Designing an antibody Fv against a DUF6970 domain-containing protein

The target was a DUF6970 domain-containing protein from Bacteroidota, or possibly one domain of it: MDALIDKLKKDELTYPPAAVYQYNYNNQRVYFVPAPCCDFFSTLYNDSCRVIAHPDGGITGRGDGRATDFFELRTDEVKIWEDIRKP

Starting Fv, with heavy (H:) and light (L:) chains each numbered sequentially: VH: EVQLVESGGGLVQPGGSLRLSCAASGFTFKNAIMHWVRQAPGKGLEWVAYIWLVVNSPSYADSVKGRFTISADTSKNTAYLQMNSLRAEDTAVYYCARTDFGSGGAMAYWGQGTLVTVSS VL: DIQMTQSPSSLSASVGDRVTITCRASQSISNKLAWYQQKPGKAPKLLIYSASNLQSGVPSRFSGSRSGTDFTLTISSLQPEDFATYYCQQLRRVPLTFGQGTKVEIK

The predicted pose of the binder on its target:
């Protein structure tokens, strides 16, 4: 996840700020990068930092149709990083 | 049809507390960014706070940070603004607003507003 | 914080006039700007998002444009229902600051 955070730090600051969250989902540790708005997908990563789903976001707000139960079943939320850079 | 209805405004003394509610209908609440925006009498608009519902993450204007708390109850489709340590300069109409997918993060939906008056 | 300087603060115009209102951002905000209309005693209404995109249900006489950090709302032919106060808002980063507003009055 450190490499992902380093990549996100290269992006322009946004509202909401970029962030990475850790959860338990289906007995696995997962990492979630929420979409900042509208046309962007959110991204769910497994504990090996491989993309497993885009549960929401995109033009329709419905992601890629995978892990649609993530928001119902996720537990143990930890915010592990948030972009706090100032202008 | 998206609707937002604010409630909970009233007259309160300086140092007092008040809780505003924003009841929402006509959309999936959990995929929204909900905002509070205030307008002092005869003045312009001031952004107060938002909550990013998908990760329950709030953000606040410096003028209210530490005194106001935004929260949401998705089972009731309702956002809240808990206002503590109120000051005369907090006197305003408080609007709740919501972003829409495809509106570039802009506040596409607004409630009617609820008046908060902070006065001795 | 990003300051939004809106001008003019007020203007008088006649039905049929072309009206332009400007907002200047104190730093780059890309296209992350919205325009709102507000009538007395009413909530704001979104007109333009992402600097130039017309919100659904908004009349085509409204348009928005960007040149660097300067943003313009244009009403091509002012109608009686357009007498209101107009606000810009930057949506690039918190705090999500508004301009001071422009009151458009009947001449």
């Amino acid at each position: 996840m450190d490499a992902l955070i380093d990549k996100l730090k290269k992006d322009e600051l946004t509202y909401p700020p970029a962030a990475v969250y850790q959860y338990n989902y289906n007995n696995q540790r997962v990492y979630f990068v929420p979409a900042p708005c509208c046309d962007f997908f959110s991204t769910l990563y497994n504990d090996s930092c491989r993309v497993i789903a885009h549960p929401d976001g995109g033009i329709t707000g419905r992601g890629d149709g995978r892990a649609t139960d993530f928001f119902e079943l996720r537990t143990d939320e930890v915010k592990i990083w948030e972009d706090i850079r100032k202008p | 049809e998206v609707q937002l209805v604010e409630s909970g405004g009233g007259l309160v003394q300086p140092g007092g507390s008040l809780r505003l509610s924003c009841a929402a209908s006509g959309f999936t609440f959990k995929n929204a960014i909900m905002h509070w925006v205030r307008q002092a009498p005869g003045k312009g608009l001031e952004w107060v706070a938002y909550i990013w519902l998908v990760v329950n993450s709030p953000s606040y204007a410096d003028s209210v940070k530490g005194r106001f708390t935004i929260s949401a109850d998705t089972s009731k489709n309702t956002a809240y603004l808990q206002m503590n340590s109120l000051r005369a300069e907090d006197t305003a109409v408080y609007y709740c607003a919501r972003t829409d997918f495809g509106s570039g993060g802009a506040m596409a939906y607004w409630g009617q507003g609820t008046l908060v008056t902070v006065s001795s | 914080d990003i300051q939004m300087t809106q001008s003019p603060s007020s203007l008088s115009a006649s039905v049929g006039d072309r009206v332009t209102i400007t907002c200047r951002a104190s730093q780059s905000i890309s296209n992350k700007l919205a325009w709102y209309q507000q009538k007395p005693g009413k909530a704001p209404k979104l007109l333009i998002y992402s600097a130039s995109n017309l919100q659904s249900g908004v009349p085509s006489r409204f348009s928005g444009s960007r040149s660097g950090t300067d943003f313009t709302l244009t009403i091509s032919s002012l109608q009686p229902e357009d007498f209101a106060t107009y606000y810009c808002q930057q949506l690039r980063r918190v705090p999500l600051t508004f301009g001071q507003g422009t009151k458009v009055e009947i001449k």

All structures and outcomes described here were computed, and none was measured.

1. The first step, L:R93M in CDR-L3, left predicted binding unchanged. Methionine lay against target Pro87 just as arginine had, which suggested that this contact did not need a positive charge. The starting design remained the reference, the best design so far.

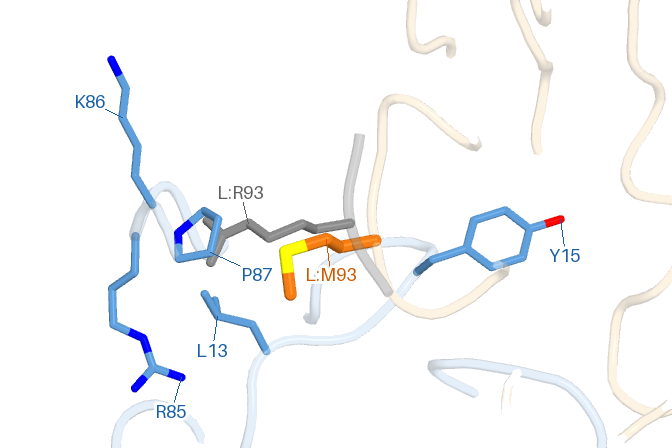
L:R93M near target Leu13, Tyr15 and Pro87, with the old side chain in gray, the new one in orange and target residues in blue. Throughout, dashed lines are the polar contacts of just the one model drawn; the text goes by what most predictions agree on, which may be fewer bonds.

2. The substitution H:V55L in CDR-H2 scored far below the reference and was dropped. H:Val55 had nestled against target Tyr21, Phe32 and Pro34, whereas the leucine variant could not be placed reliably on the target. Both residues are hydrophobic, so the longer, differently branched leucine may simply not have fitted.

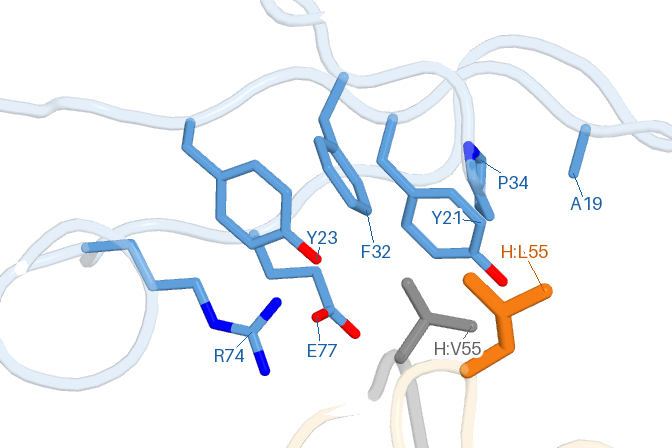
H:V55L among target Tyr21, Tyr23, Phe32 and Pro34.

3. Together, H:K30R in CDR-H1 and H:G105R in CDR-H3 improved predicted binding. H:Lys30 had only grazed target Phe71, while H:Arg30 packed against it and formed a salt bridge with target Asp56. H:Arg105 kept the glycine's backbone hydrogen bond to target Tyr15, added packing on Tyr15, Pro16 and Cys37, and hydrogen-bonded to the target backbone at Ala35 and Pro36. Arginine's long stem and polar tip plausibly suited both sites, although neither substitution was tested alone. Both entered the reference.

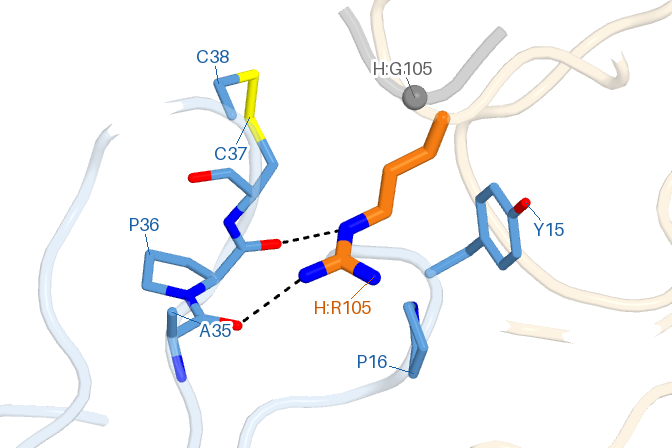
H:G105R with target Tyr15, Pro16 and the stretch from Ala35 to Cys38.

4. The pair H:F29Y and L:R92K was predicted to be advantageous and was carried forward. H:Phe29 in CDR-H1 had made no lasting contact, but tyrosine, with its added hydroxyl, hydrogen-bonded to the backbone of target Cys38. L:Lys92 kept the salt bridge to target Glu12 and gave up a bond to the Leu13 backbone. Nearby, H:Asn31 replaced H:Arg105 as the partner of the target Ala35 backbone. The new tyrosine bond may have helped, but the credit could not be divided.

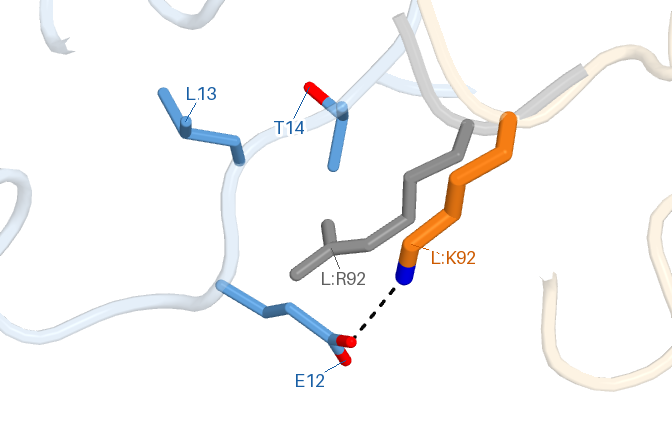
L:R92K beside target Glu12, Leu13 and Thr14.

5. With H:Y50L and H:V54T in CDR-H2, the Fv was expected to be a much weaker binder, so the reference stood. H:Leu50 still touched target Tyr15 and Pro16. H:Thr54 kept its contacts with target Phe71 and Arg74 but lost Phe32, and the hydrogen bonds from H:Tyr29 and H:Asn31 to the target backbone disappeared. Removing an aromatic ring, placing a hydroxyl beside two phenylalanines, or both could have been responsible.

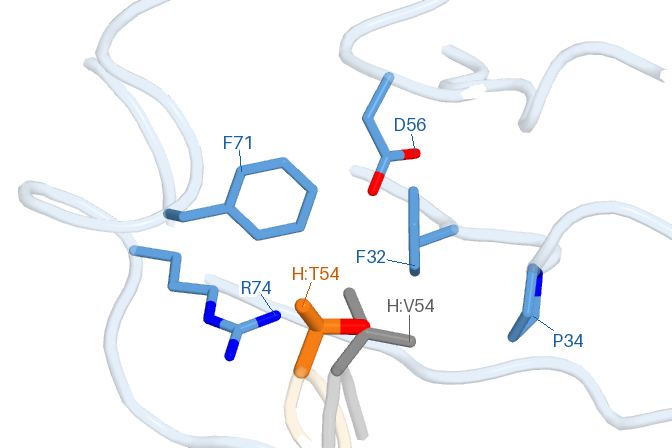
H:V54T near target Phe32, Phe71 and Arg74.

6. Combining H:N31L with L:L96T sharply reduced predicted binding, and neither was kept. H:Leu31 rested against target Asp56, with no side-chain group to replace asparagine's bond to the Ala35 backbone, and H:Tyr29 lost its bond as well. L:Thr96 still met target Tyr15, though with a smaller side chain. A nonpolar residue beside a charge and a polar one beside a ring were both plausible mismatches.

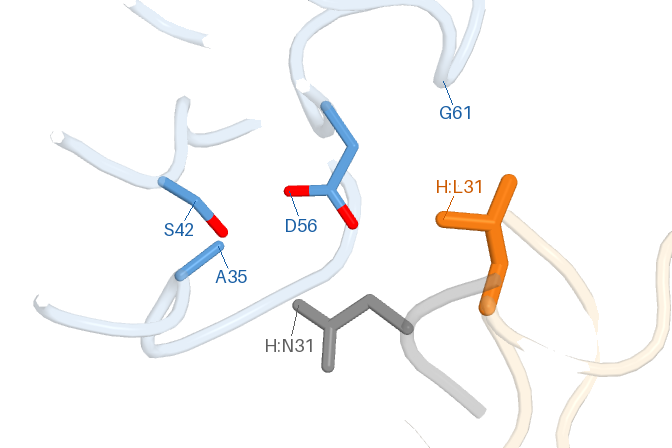
H:N31L with target Ala35, Ser42, Asp56 and Gly61.

7. The step introducing H:G104I and L:L91E was predicted to be severely damaging and was discarded. H:Gly104 had brushed target Cys37 and Cys38, and isoleucine found no stable contact. L:Leu91 had packed against target Tyr15, which glutamate scarcely reached. H:His35 also lost its packing on that ring, and H:Tyr29 its hydrogen bond. The cost may have come from a charge in nonpolar surroundings or from the loss of glycine's flexibility in CDR-H3.

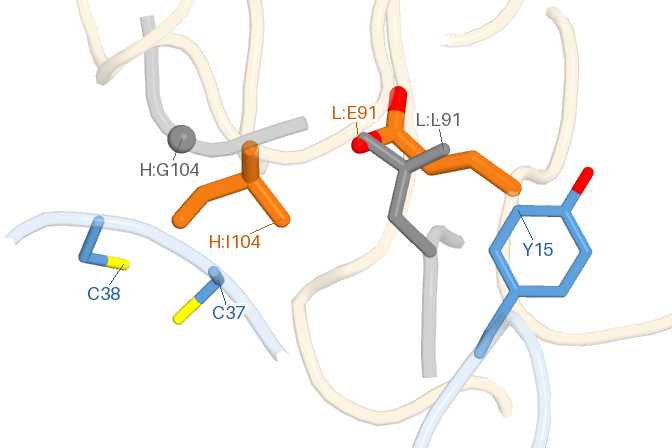
H:G104I and L:L91E with target Tyr15, Cys37 and Cys38.

8. A variant carrying H:R30S and L:L91F scored below the reference and was set aside. In the reference, H:Arg30 lay on target Phe71 and by now formed its salt bridge with Glu72. The short serine lost both contacts and only skimmed target Asp56. Since L:Phe91 preserved the packing on target Tyr15, the missing arginine seemed the likelier cause.

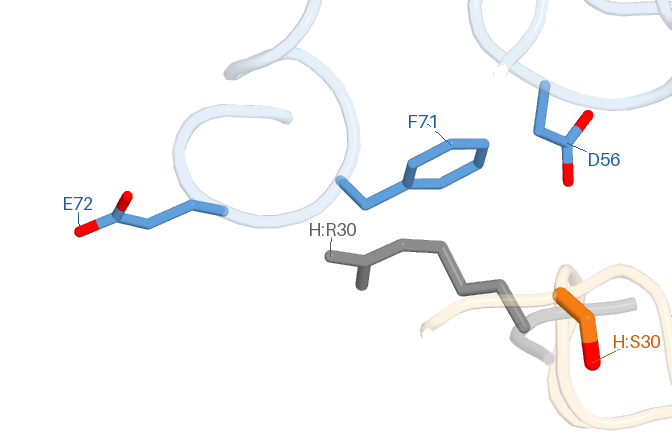
H:R30S near target Asp56, Phe71 and Glu72.

9. After H:Y29S and H:W52Y, predicted binding was greatly reduced, and the reference was retained. H:Ser29 lacked tyrosine's bond to the target Cys38 backbone, presumably being too short. H:Tyr52 kept tryptophan's contacts with target Pro16 and Pro34 and bonded to the Ala35 backbone, but H:Asn31 lost its own bond there, and H:His35 lost its bond to target Tyr15. A new hydrogen bond evidently did not guarantee a net gain.

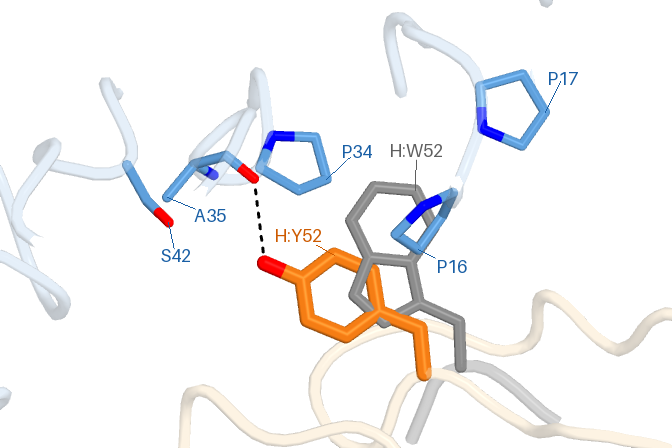
H:W52Y among target Pro16, Pro17, Pro34 and Ala35.

10. The substitutions H:Y29H and H:T99W gave what was expected to be a weaker binder and were not adopted. H:His29 touched target Gly61 instead of bonding to Cys38. In CDR-H3, H:Trp99 packed against target Tyr15, which threonine had hardly contacted, but H:His35 lost both its packing and its hydrogen bond there. The bulky indole may have displaced an existing partner, although its effect was not isolated.

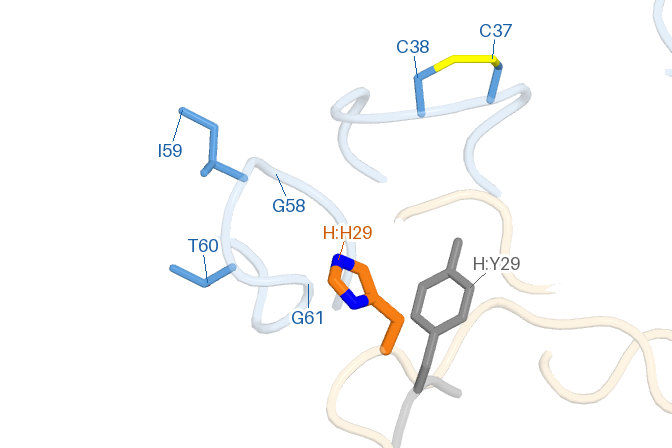
H:Y29H with target Cys37, Cys38 and the loop from Gly58 to Gly61.

11. On its own, H:V55K scored far below the reference and was rejected. No dependable bound structure emerged, so there were no new contacts to interpret. Lysine would have brought length and charge to valine's place against target Tyr21, Phe32 and Pro34. Taken with step 2, this suggested a site suited to a compact nonpolar residue.

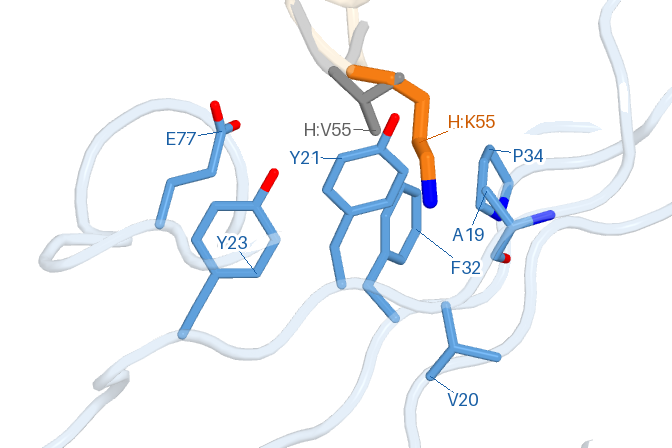
H:V55K laid onto the earlier design's pose, near target Tyr21, Tyr23, Phe32 and Pro34.

12. Paired, H:S57R and L:L91Y were predicted to be tolerated, with no gain to change the reference. H:Ser57 in CDR-H2 had hydrogen-bonded to target Lys79, whereas arginine put a second positive charge close to it. L:Tyr91 maintained the packing on target Tyr15. The contacts did not explain why the apparent repulsion carried no net cost.

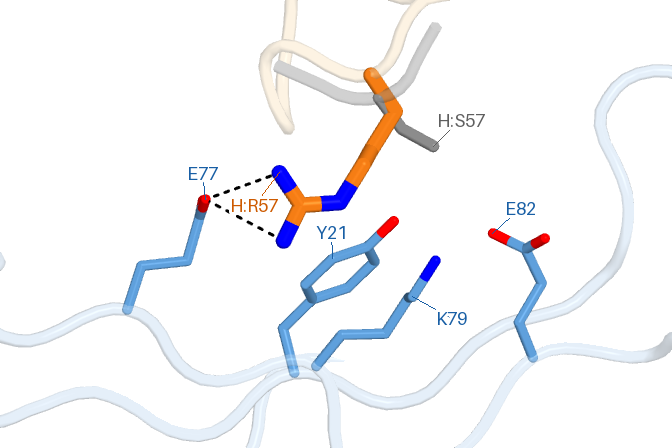
H:S57R near target Tyr21, Glu77, Lys79 and Glu82.

13. The single substitution L:L91Q scored level with the reference, so leucine stayed. Glutamine packed against target Tyr15, as leucine, phenylalanine and tyrosine had. Because glutamine resembles glutamate in size but is neutral, any harm done by this position in step 7 probably came from charge.

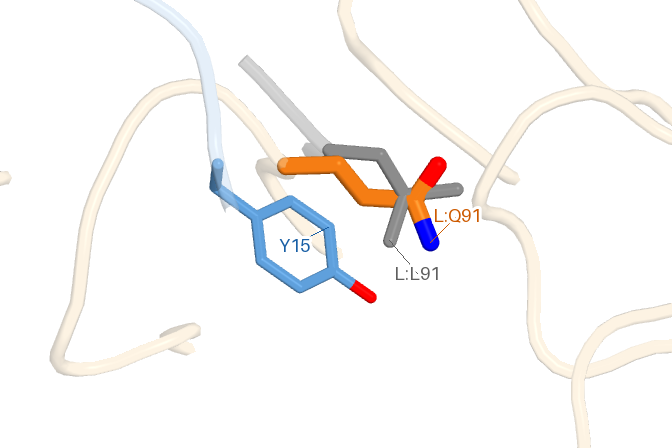
L:L91Q beside target Tyr15.

14. With L:R93F, predicted binding was improved, and the variant became the reference. Phenylalanine kept the contact with target Pro87 and added one with Leu13, while neighbouring L:Lys92 gained a hydrogen bond to the target Leu13 backbone. Methionine had brought no benefit in step 1, on an earlier background, so a broad, rigid ring may have mattered more than hydrophobicity alone.

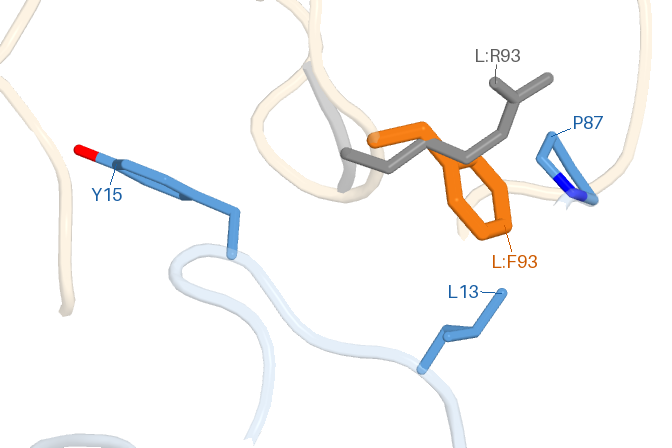
L:R93F with target Leu13, Tyr15 and Pro87.

15. The substitution H:S57T scored above the reference and was kept. Serine's hydrogen bond to target Lys79 gave way to one from threonine to target Tyr21. The added methyl group may have steered the hydroxyl toward this partner. The gain came even though H:Val54 lost contact with target Phe32, and H:Phe101 with target Ile59.

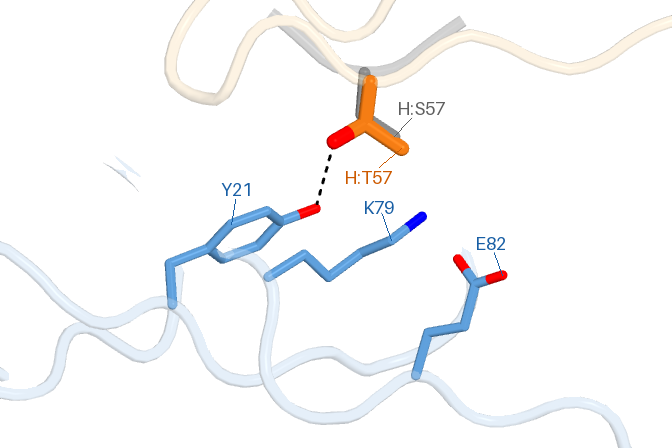
H:S57T near target Tyr21, Lys79 and Glu82.

The best design carried H:F29Y, H:K30R, H:S57T, H:G105R, L:R92K and L:R93F. It scored far above the starting Fv, and its interface was predicted with confidence.

Final sequence: VH: EVQLVESGGGLVQPGGSLRLSCAASGFTYRNAIMHWVRQAPGKGLEWVAYIWLVVNTPSYADSVKGRFTISADTSKNTAYLQMNSLRAEDTAVYYCARTDFGSGRAMAYWGQGTLVTVSS VL: DIQMTQSPSSLSASVGDRVTITCRASQSISNKLAWYQQKPGKAPKLLIYSASNLQSGVPSRFSGSRSGTDFTLTISSLQPEDFATYYCQQLKFVPLTFGQGTKVEIK

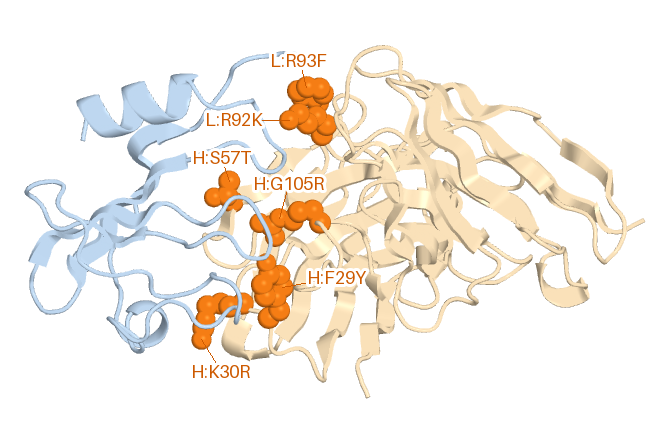
The whole final complex, with the target in pale blue, the binder in pale orange and the side chains that differ from the start as orange spheres.

The predictions favored a binder that surrounded target Tyr15 and Pro16. H:Ile33, H:Tyr50, H:Trp52, L:Leu91 and L:Leu96 supplied nonpolar and aromatic packing there, while H:His35 and H:Arg105 added hydrogen bonds. L:91 accepted several neutral side chains. At the patch formed by target Tyr21, Phe32, Pro34 and Phe71, the best design used compact residues, with valines at H:54 and H:55 and a hydrogen-bonding threonine at H:57.

Along the target backbone from Ala35 to Cys38, the favored partners were the hydrogen-bond donors H:Tyr29, H:Asn31 and H:Arg105, with H:Phe101 packing alongside. Positive side chains at H:30 and L:92 paired with target Glu72 and Glu12, respectively, and an aromatic ring at L:93 spanned target Leu13 and Pro87.

The clearest thing to avoid was a longer side chain at H:55. With less certainty, because the substitutions came in pairs, the predictions also disfavored a negative charge at L:91, added bulk at H:99 or H:104, smaller residues at H:29, H:30, H:50 or H:52, a nonpolar residue at H:31, and polar ones at H:54 or L:96.